# Mutating a nanobody against an archaeal Fe-S cluster protein

The binder, a nanobody, covered a stretch of β-sheet on an archaeal Fe-S cluster protein, along with neighbouring loops and the end of the C-terminal helix. Every structure here was modelled, and every statement about binding rests on calculation rather than experiment.

Target sequence: MNSHDMYQEHVLDHFAHPRNKEHVKNANALASNVNPLCGDTIGIEIRVKEGVIKTIGFTGTGCAISQASASIITEFVKGKKISAVKRMTSDDVFDVIGVPVTNARKKCALLAFQTIRKALEGVV

Starting nanobody: DVQLVESGGGLVQPGGSLRLSCAASGRTSSNYIMGWFRQAPGKAREFVVAILTESLTVDAVSLEGRFTISRDNAKNTVYLQINSLRPEDTAVYYCASATSVTAIRGNVPFPADYWGQGTLVTVSS

Backbone model:
Amino acid sequence: MNSHDMYQEHVLDHFAHPRNKEHVKNANALASNVNPLCGDTIGIEIRVKEGVIKTIGFTGTGCAISQASASIITEFVKGKKISAVKRMTSDDVFDVIGVPVTNARKKCALLAFQTIRKALEGVV
Amino acid sequence: DVQLVESGGGLVQPGGSLRLSCAASGRTSSNYIMGWFRQAPGKAREFVVAILTESLTVDAVSLEGRFTISRDNAKNTVYLQINSLRPEDTAVYYCASATSVTAIRGNVPFPADYWGQGTLVTVSS
């Protein structure tokens, strides 16, 4: 089994069965970003308690990569300390998604993570 | 380029209601986050409400839920419903668009890329 085939199945699963695509009750951090050129839109809602991401959800519309990335990344950061998430790089995000992303698709792949970062900017 | 044109302002009595419209045009105009601001005479422009996704809105807490935003994608138009109008609601109301909005502890940074010309609402006692 090569790593490309394994990663493709992971992405396809999250696209077909999105995790965390829902509103968050008692969210205390929110953000939204759009890519106006392609029409990708994401809203992120987070409930942070004691420096930990307790609940996270996303809404919005977009291409398969942006939706799968939102599902994958929200599942990955759930339960993490906000300090750890704030230290993540774009390369960390690409590693978590697990599929090679062309330069043209990098913005779509990062939209959810960048929006999570924005939502957490004012949280201590 | 995105162009935003507000309409529907006018003179109303306290306790009345008004619906403002913001027609958007231009390439990609339907893809932006949309919001409403207002500016009373002699005051800074202040945030009223925004629609972040089709199912996610955020408003200024001090407005007590009297201001409701909605969006009609088929008409590329955003609406502001204002209920239970008070004299302090007298202001020029502006439609705005942005690519990024946050909301934390009652603060809603809305770095607008485009603004409409404004429509005047006067609430006379």

Residues are numbered sequentially along each chain, not by an antibody scheme. At the start, the nanobody's CDR3 ran beside the target strand from L30 to V34, pairing backbone to backbone, and reached the helix end at K118, G122 and V123. CDR2 lay across the sheet, and CDR1 rested on the target's P36 loop. Each step mutated the parent, meaning the best design up to that point.

## 1. I104Y

In CDR3, I104 lay against the target's G122 and V123. With tyrosine there, predicted affinity rose sharply. Y104 kept those contacts and also reached the target's A29, so the broad ring probably bridged the strand and the helix end better than isoleucine could. The mutation was carried forward.

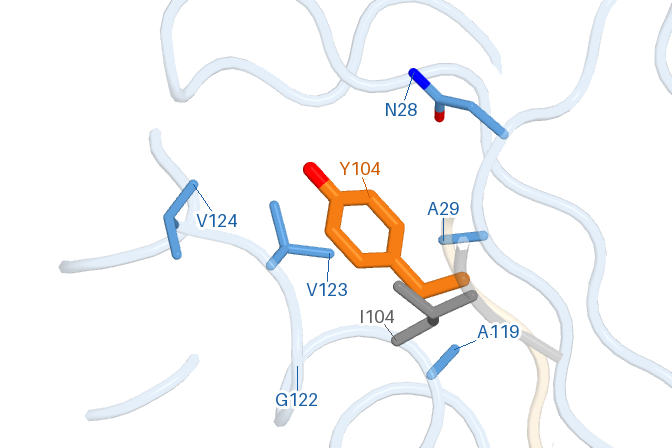
I104Y beside target residues A29, G122 and V123, with the old side chain in gray, the new one in orange and the target's residues in blue. In every panel, a dashed line is a polar contact in that particular model; the text counts only contacts that most of the models share.

## 2. T53I and S100T

T53 in CDR2 hydrogen-bonded to the target's T59, and S100 in CDR3 to its N33. Changing both brought a predicted loss, and the parent was kept.

I53 traded the T59 bond for contact with the target's S32, T41, I42 and G43, while T100 kept the N33 bond and touched K118. The binder's E54 gained a bond to the G60 backbone and its V58 met L30, but CDR1 lost contacts with P36 and L37. Neither mutation could be blamed individually.

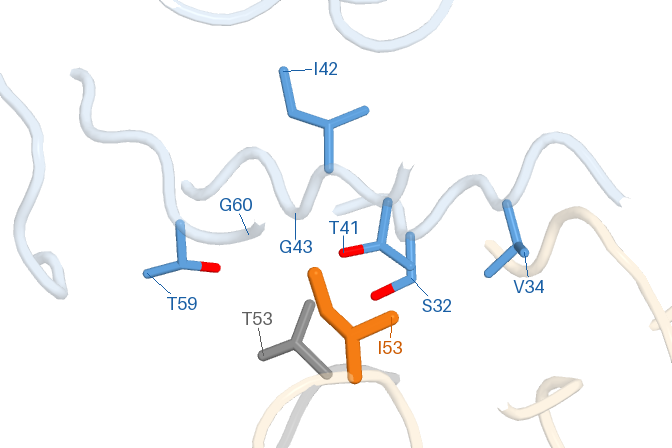
T53I among target residues S32, T41, I42, G43 and T59.

## 3. T53I and E54G

T53, bonded to the target's T59, again became isoleucine, and neighbouring E54, which had no steady target contact, became glycine. This variant was expected to be a stronger binder and became the parent.

I53 settled on the target's S32, T41, I42 and G43, with a backbone hydrogen bond to S32, and the G54 backbone bonded to H23. Glycine's flexibility may have let CDR2 sit closer to the sheet, though this step alone did not separate the mutations. The predicted gain came despite the same CDR1 losses as in step 2.

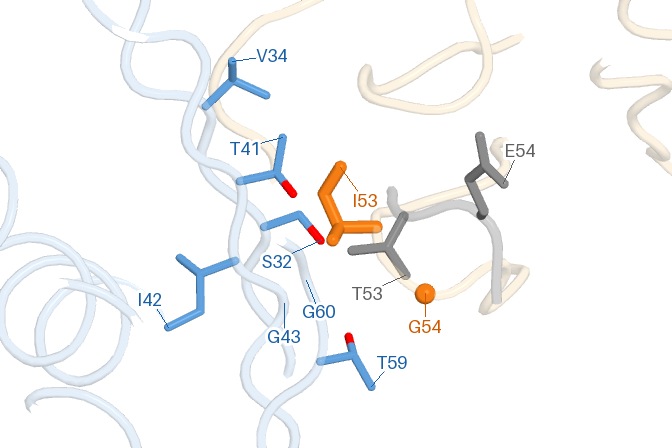
T53I and E54G, with target residues S32, T41, I42, G43 and T59.

## 4. V101M

V101, in the middle of the paired CDR3 segment, bonded through its backbone to that of the target's S32. Methionine caused a large predicted loss, and the complex could no longer be modelled reliably. Valine's branched side chain favors an extended strand, so it may have been holding this segment in shape for pairing.

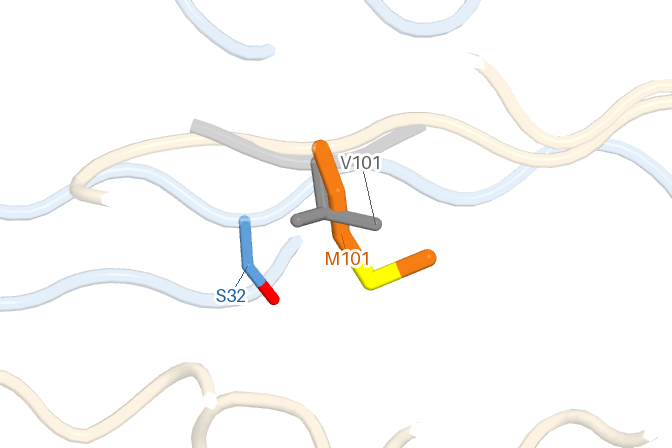
V101M next to target residue S32.

## 5. Y32A and I53F

The binder's Y32, in CDR1, only grazed the target's V34, while I53 sat on the sheet around T41 and G43. With alanine and phenylalanine in their places, predicted affinity fell steeply and no dependable binding geometry emerged. The ring may have been too bulky at 53, or removing Y32 may have left CDR1 unsupported.

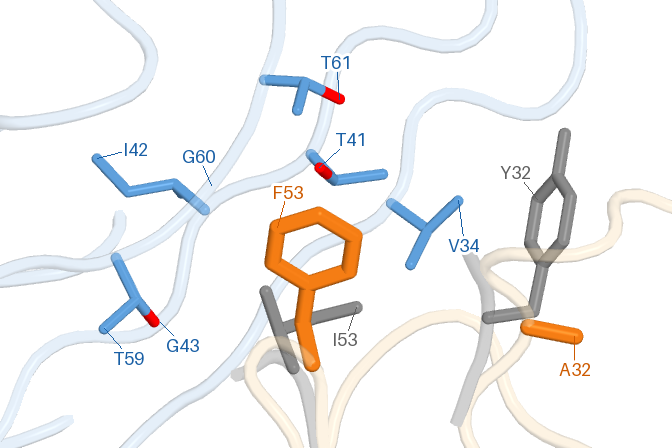
I53F, from the variant also carrying Y32A, with target residues V34, T41, G43 and T59.

## 6. Y104Q

Y104 spanned the target's A29, G122 and V123. The glutamine variant was expected to bind more weakly. Q104 still touched A29 and made hydrogen bonds to the backbone of A119 and E121, but gave up G122 and V123. The new polar bonds apparently did not repay the loss of the ring's broad contact.

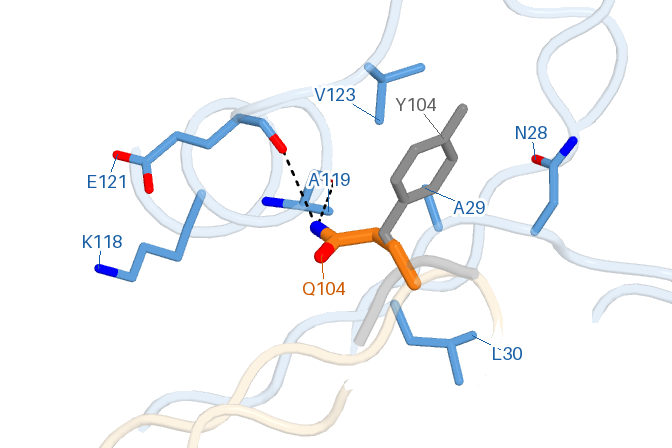
Y104Q near target residues A29, A119, E121 and V123.

## 7. T102E

T102 in CDR3 sat against the target's A31 and K118. Glutamate produced a large predicted loss, with no trustworthy placement of the binder. A nearby lysine might seem to invite an acid, but this position lay between strand and helix, where a charged group may have been hard to bury.

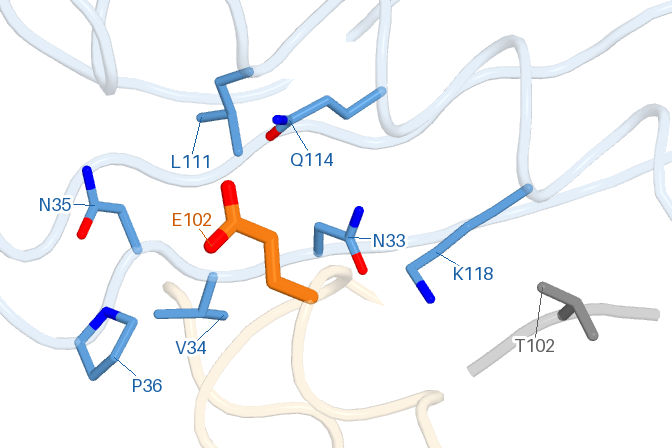
T102E overlaid on the parent's pose, with target residues N33, Q114 and K118.

## 8. S100T

S100 hydrogen-bonded to the target's N33. When it alone became threonine, predicted affinity rose, and the mutation was carried forward.

T100 kept the bond and added contact with the target's K118, while the binder's T28 and N31 regained their hold on P36. Threonine retains the hydroxyl and favors a strand conformation, which may have steadied CDR3. This design differed from the step 2 variant only in having G54 instead of E54, so the glycine accounted for the predicted gap between them.

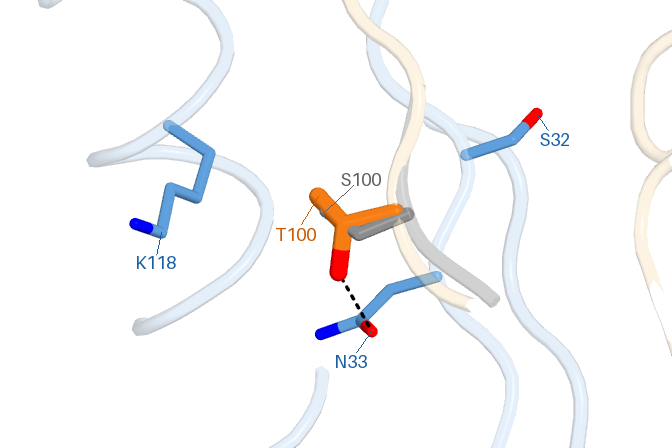
S100T with target residues S32, N33 and K118.

## 9. Y104V

The ring of Y104, lying on the target's A29, G122 and V123, was exchanged for valine. Predicted affinity dropped a long way. V104 touched the same residues, but presumably covered less of them, and the binder's T28 and N31 lost their P36 contacts. Being nonpolar was evidently not enough here without tyrosine's size.

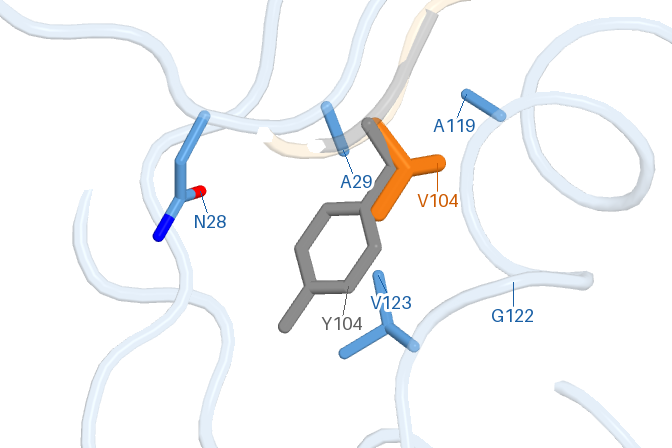
Y104V with target residues A29, G122 and V123.

## 10. A103V

A103 in CDR3 touched the target's L30 and paired with its backbone. Valine gave a predicted loss. Both interactions survived, so the local contacts did not explain the result. CDR1 again came away from P36, which may mean that the extra bulk shifted the binder.

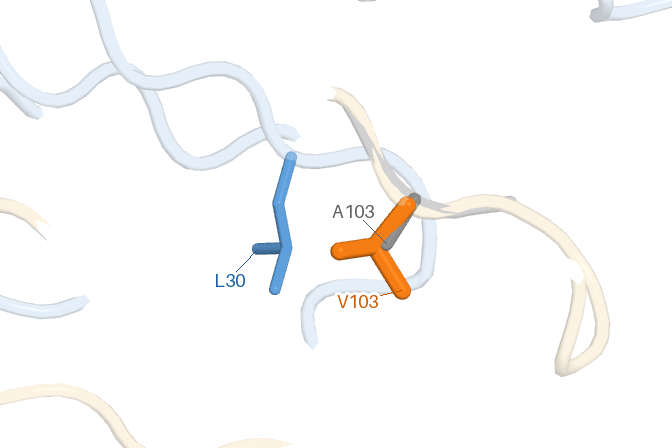
A103V beside target residue L30.

## 11. T28S

T28 in CDR1 rested on the target's P36 and L37. With serine, predicted affinity was essentially unchanged, and the parent stayed. S28 still touched P36 and bonded to its backbone, while the L37 contact and the bond from the binder's G54 to H23 disappeared. Either small hydroxyl residue seemed to suit this edge of the interface.

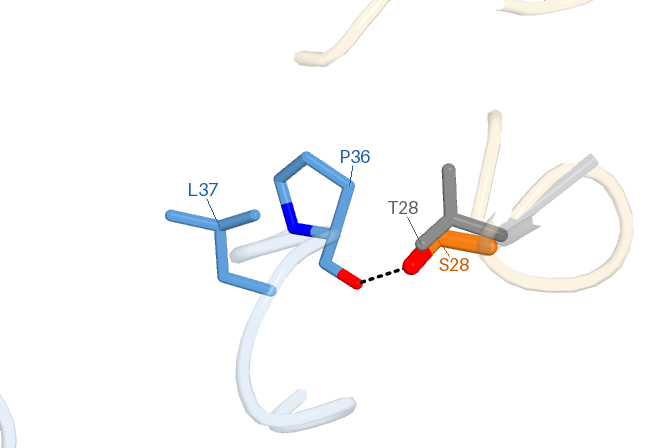
T28S beside target residues P36 and L37.

## 12. N31L and L52I

N31 in CDR1 touched the target's P36 and bonded to its backbone, and L52 in CDR2 lay on L30 and S32. The double mutant was expected to be a far weaker binder, and its position on the target was uncertain. Leucine cannot make asparagine's side-chain bond, and isoleucine branches closer to the backbone than leucine does. Either could have been responsible.

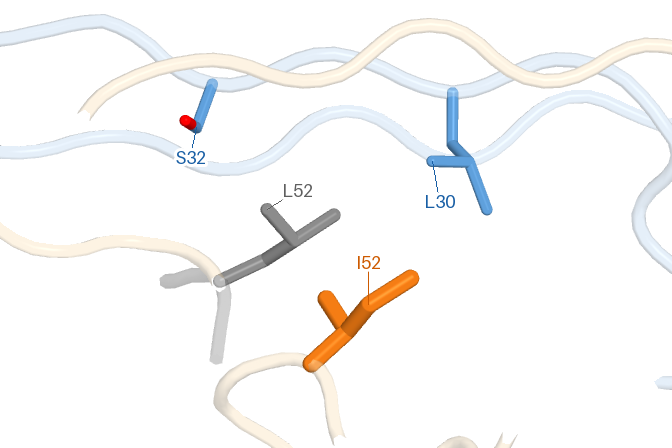
L52I with target residues L30 and S32.

## 13. L52R

L52, against the target's L30 and S32, was next changed alone to arginine. The result was a large predicted loss, without a reliable model of the complex. A long, charged side chain probably could not be accommodated where leucine had fitted against the sheet.

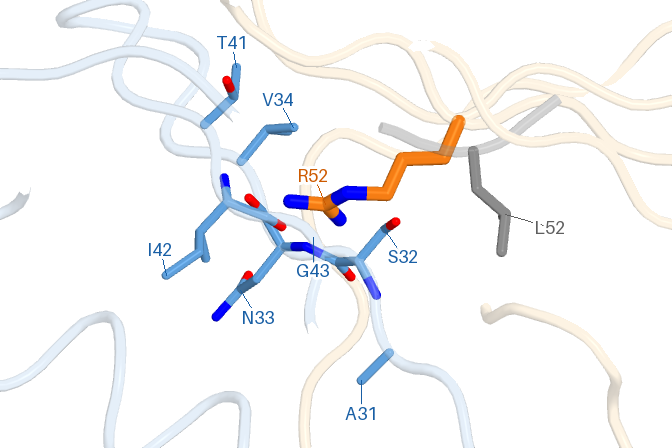
L52R overlaid on the parent's pose, with target residues S32, V34, T41 and G43.

## 14. I53D

I53 covered the target's S32, V34, T41, I42 and G43. Predicted affinity fell with aspartate. D53 kept the backbone bond to S32 and added bonds to T41, T59 and the G60 backbone, but no longer lay against S32 or V34. The binder's G54 and L56 also lost touch with H23. Stripping water from a carboxylate likely cost more than the new bonds returned.

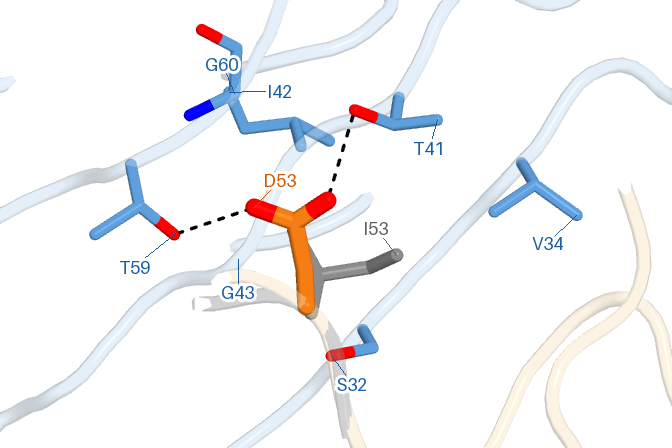
I53D among target residues S32, V34, T41, T59 and G60.

## 15. L56M and Y104N

L56 in CDR2 touched the target's H23, L30 and E45, and Y104 touched A29, G122 and V123. Mutating both lowered predicted affinity greatly. M56 retained only E45, N104 merely brushed the region around the helix end, and CDR1 lost its T28 and N31 contacts with P36. Both mutated sites lost contact, so both may have contributed.

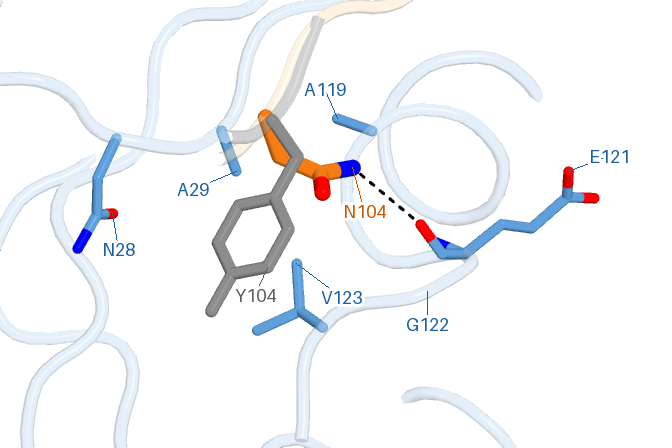
Y104N with target residues N28, A29, A119, G122 and V123.

## 16. L52Y

Tyrosine replaced L52 where it met the target's L30 and S32. This variant was expected to bind much more weakly, and modelling found no convincing arrangement for it. Together with the arginine result, this suggested a site with little room for anything larger than leucine.

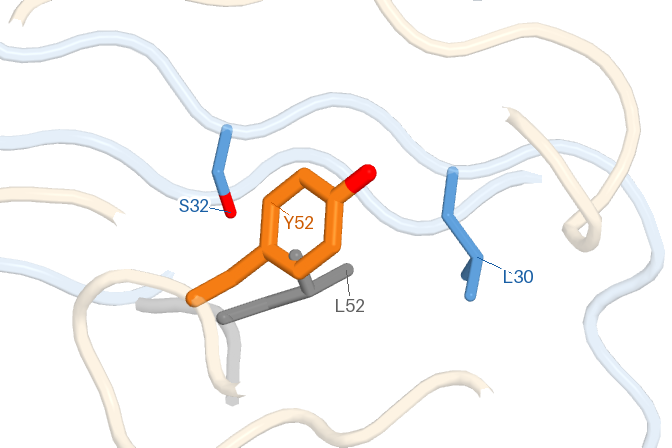
L52Y overlaid on the parent's pose, with target residues L30 and S32.

## 17. G54T and T102D

The G54 backbone bonded to the target's H23, and T102 lay against A31 and K118. Introducing threonine and aspartate led to a large predicted loss and left the binding mode unresolved. Aspartate may have repeated the problem of glutamate at 102, but threonine could also have restricted the CDR2 backbone.

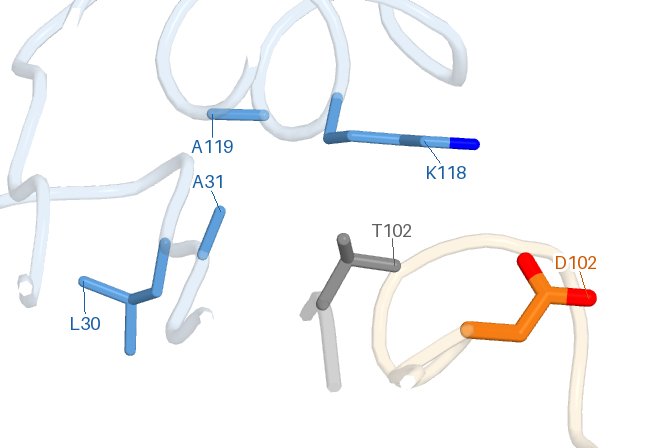
T102D overlaid on the parent's pose, with target residues L30, A31, K118 and A119.

## 18. L56Q and Y104Q

Glutamine replaced both L56, which touched the target's H23, L30 and E45, and Y104, which touched A29, G122 and V123. Predicted affinity fell heavily.

Q56 kept only E45. Q104 touched A29 and V123 and bonded to the backbone of K118, A119 and E121, while the binder's T28 and N31 let go of P36. The predicted loss exceeded that of Y104Q alone in step 6, hinting that L56 mattered too, although the parents differed.

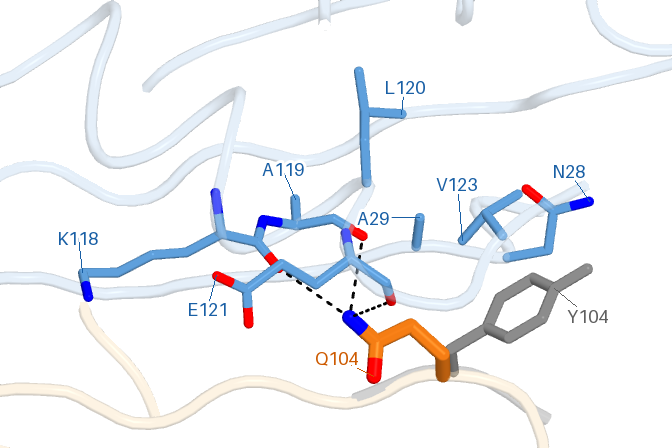
Y104Q with target residues A29, K118, A119, E121 and V123.

## The resulting design

The best design came from step 8 and carried T53I, E54G, S100T and I104Y. Its interface was modelled with confidence, and it was expected to be a far stronger binder than the starting nanobody.

Final nanobody: DVQLVESGGGLVQPGGSLRLSCAASGRTSSNYIMGWFRQAPGKAREFVVAILIGSLTVDAVSLEGRFTISRDNAKNTVYLQINSLRPEDTAVYYCASATTVTAYRGNVPFPADYWGQGTLVTVSS

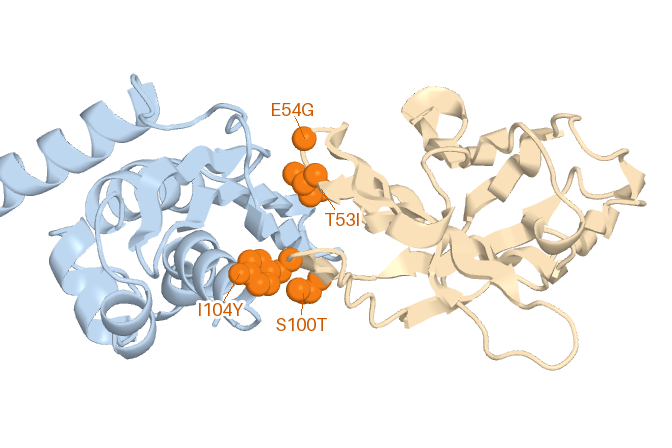
The whole final complex, with the target in pale blue, the binder in pale orange and the side chains that differ from the start as orange spheres.

## What this target wants from a binder

The predictions favored a CDR3 that paired through the backbone of binder positions 99, 101 and 103 with the target's V34, S32 and L30. Along it, they preferred threonine at 100 for N33 and K118, valine at 101, uncharged threonine at 102 and small alanine at 103. At 104 they favored a broad aromatic side chain across the target's A29, G122 and V123, with tyrosine the only one tested.

In CDR2, the preferred pattern was leucine at 52, medium-sized nonpolar isoleucine at 53 and glycine at 54, with leucine at 56 covering the target's H23 and L30. The evidence for 56 came only from double mutants. In CDR1, threonine or serine served at 28, and N31 supplied a bond to the target's P36 backbone, though its value was never tested alone.

The predictions argued against bulky or charged residues at 52, acids at 53 and 102, longer or larger side chains at 101 and 103, and small or amide residues at 104. At both 53 and 104, close nonpolar contact fared better than extra hydrogen bonds.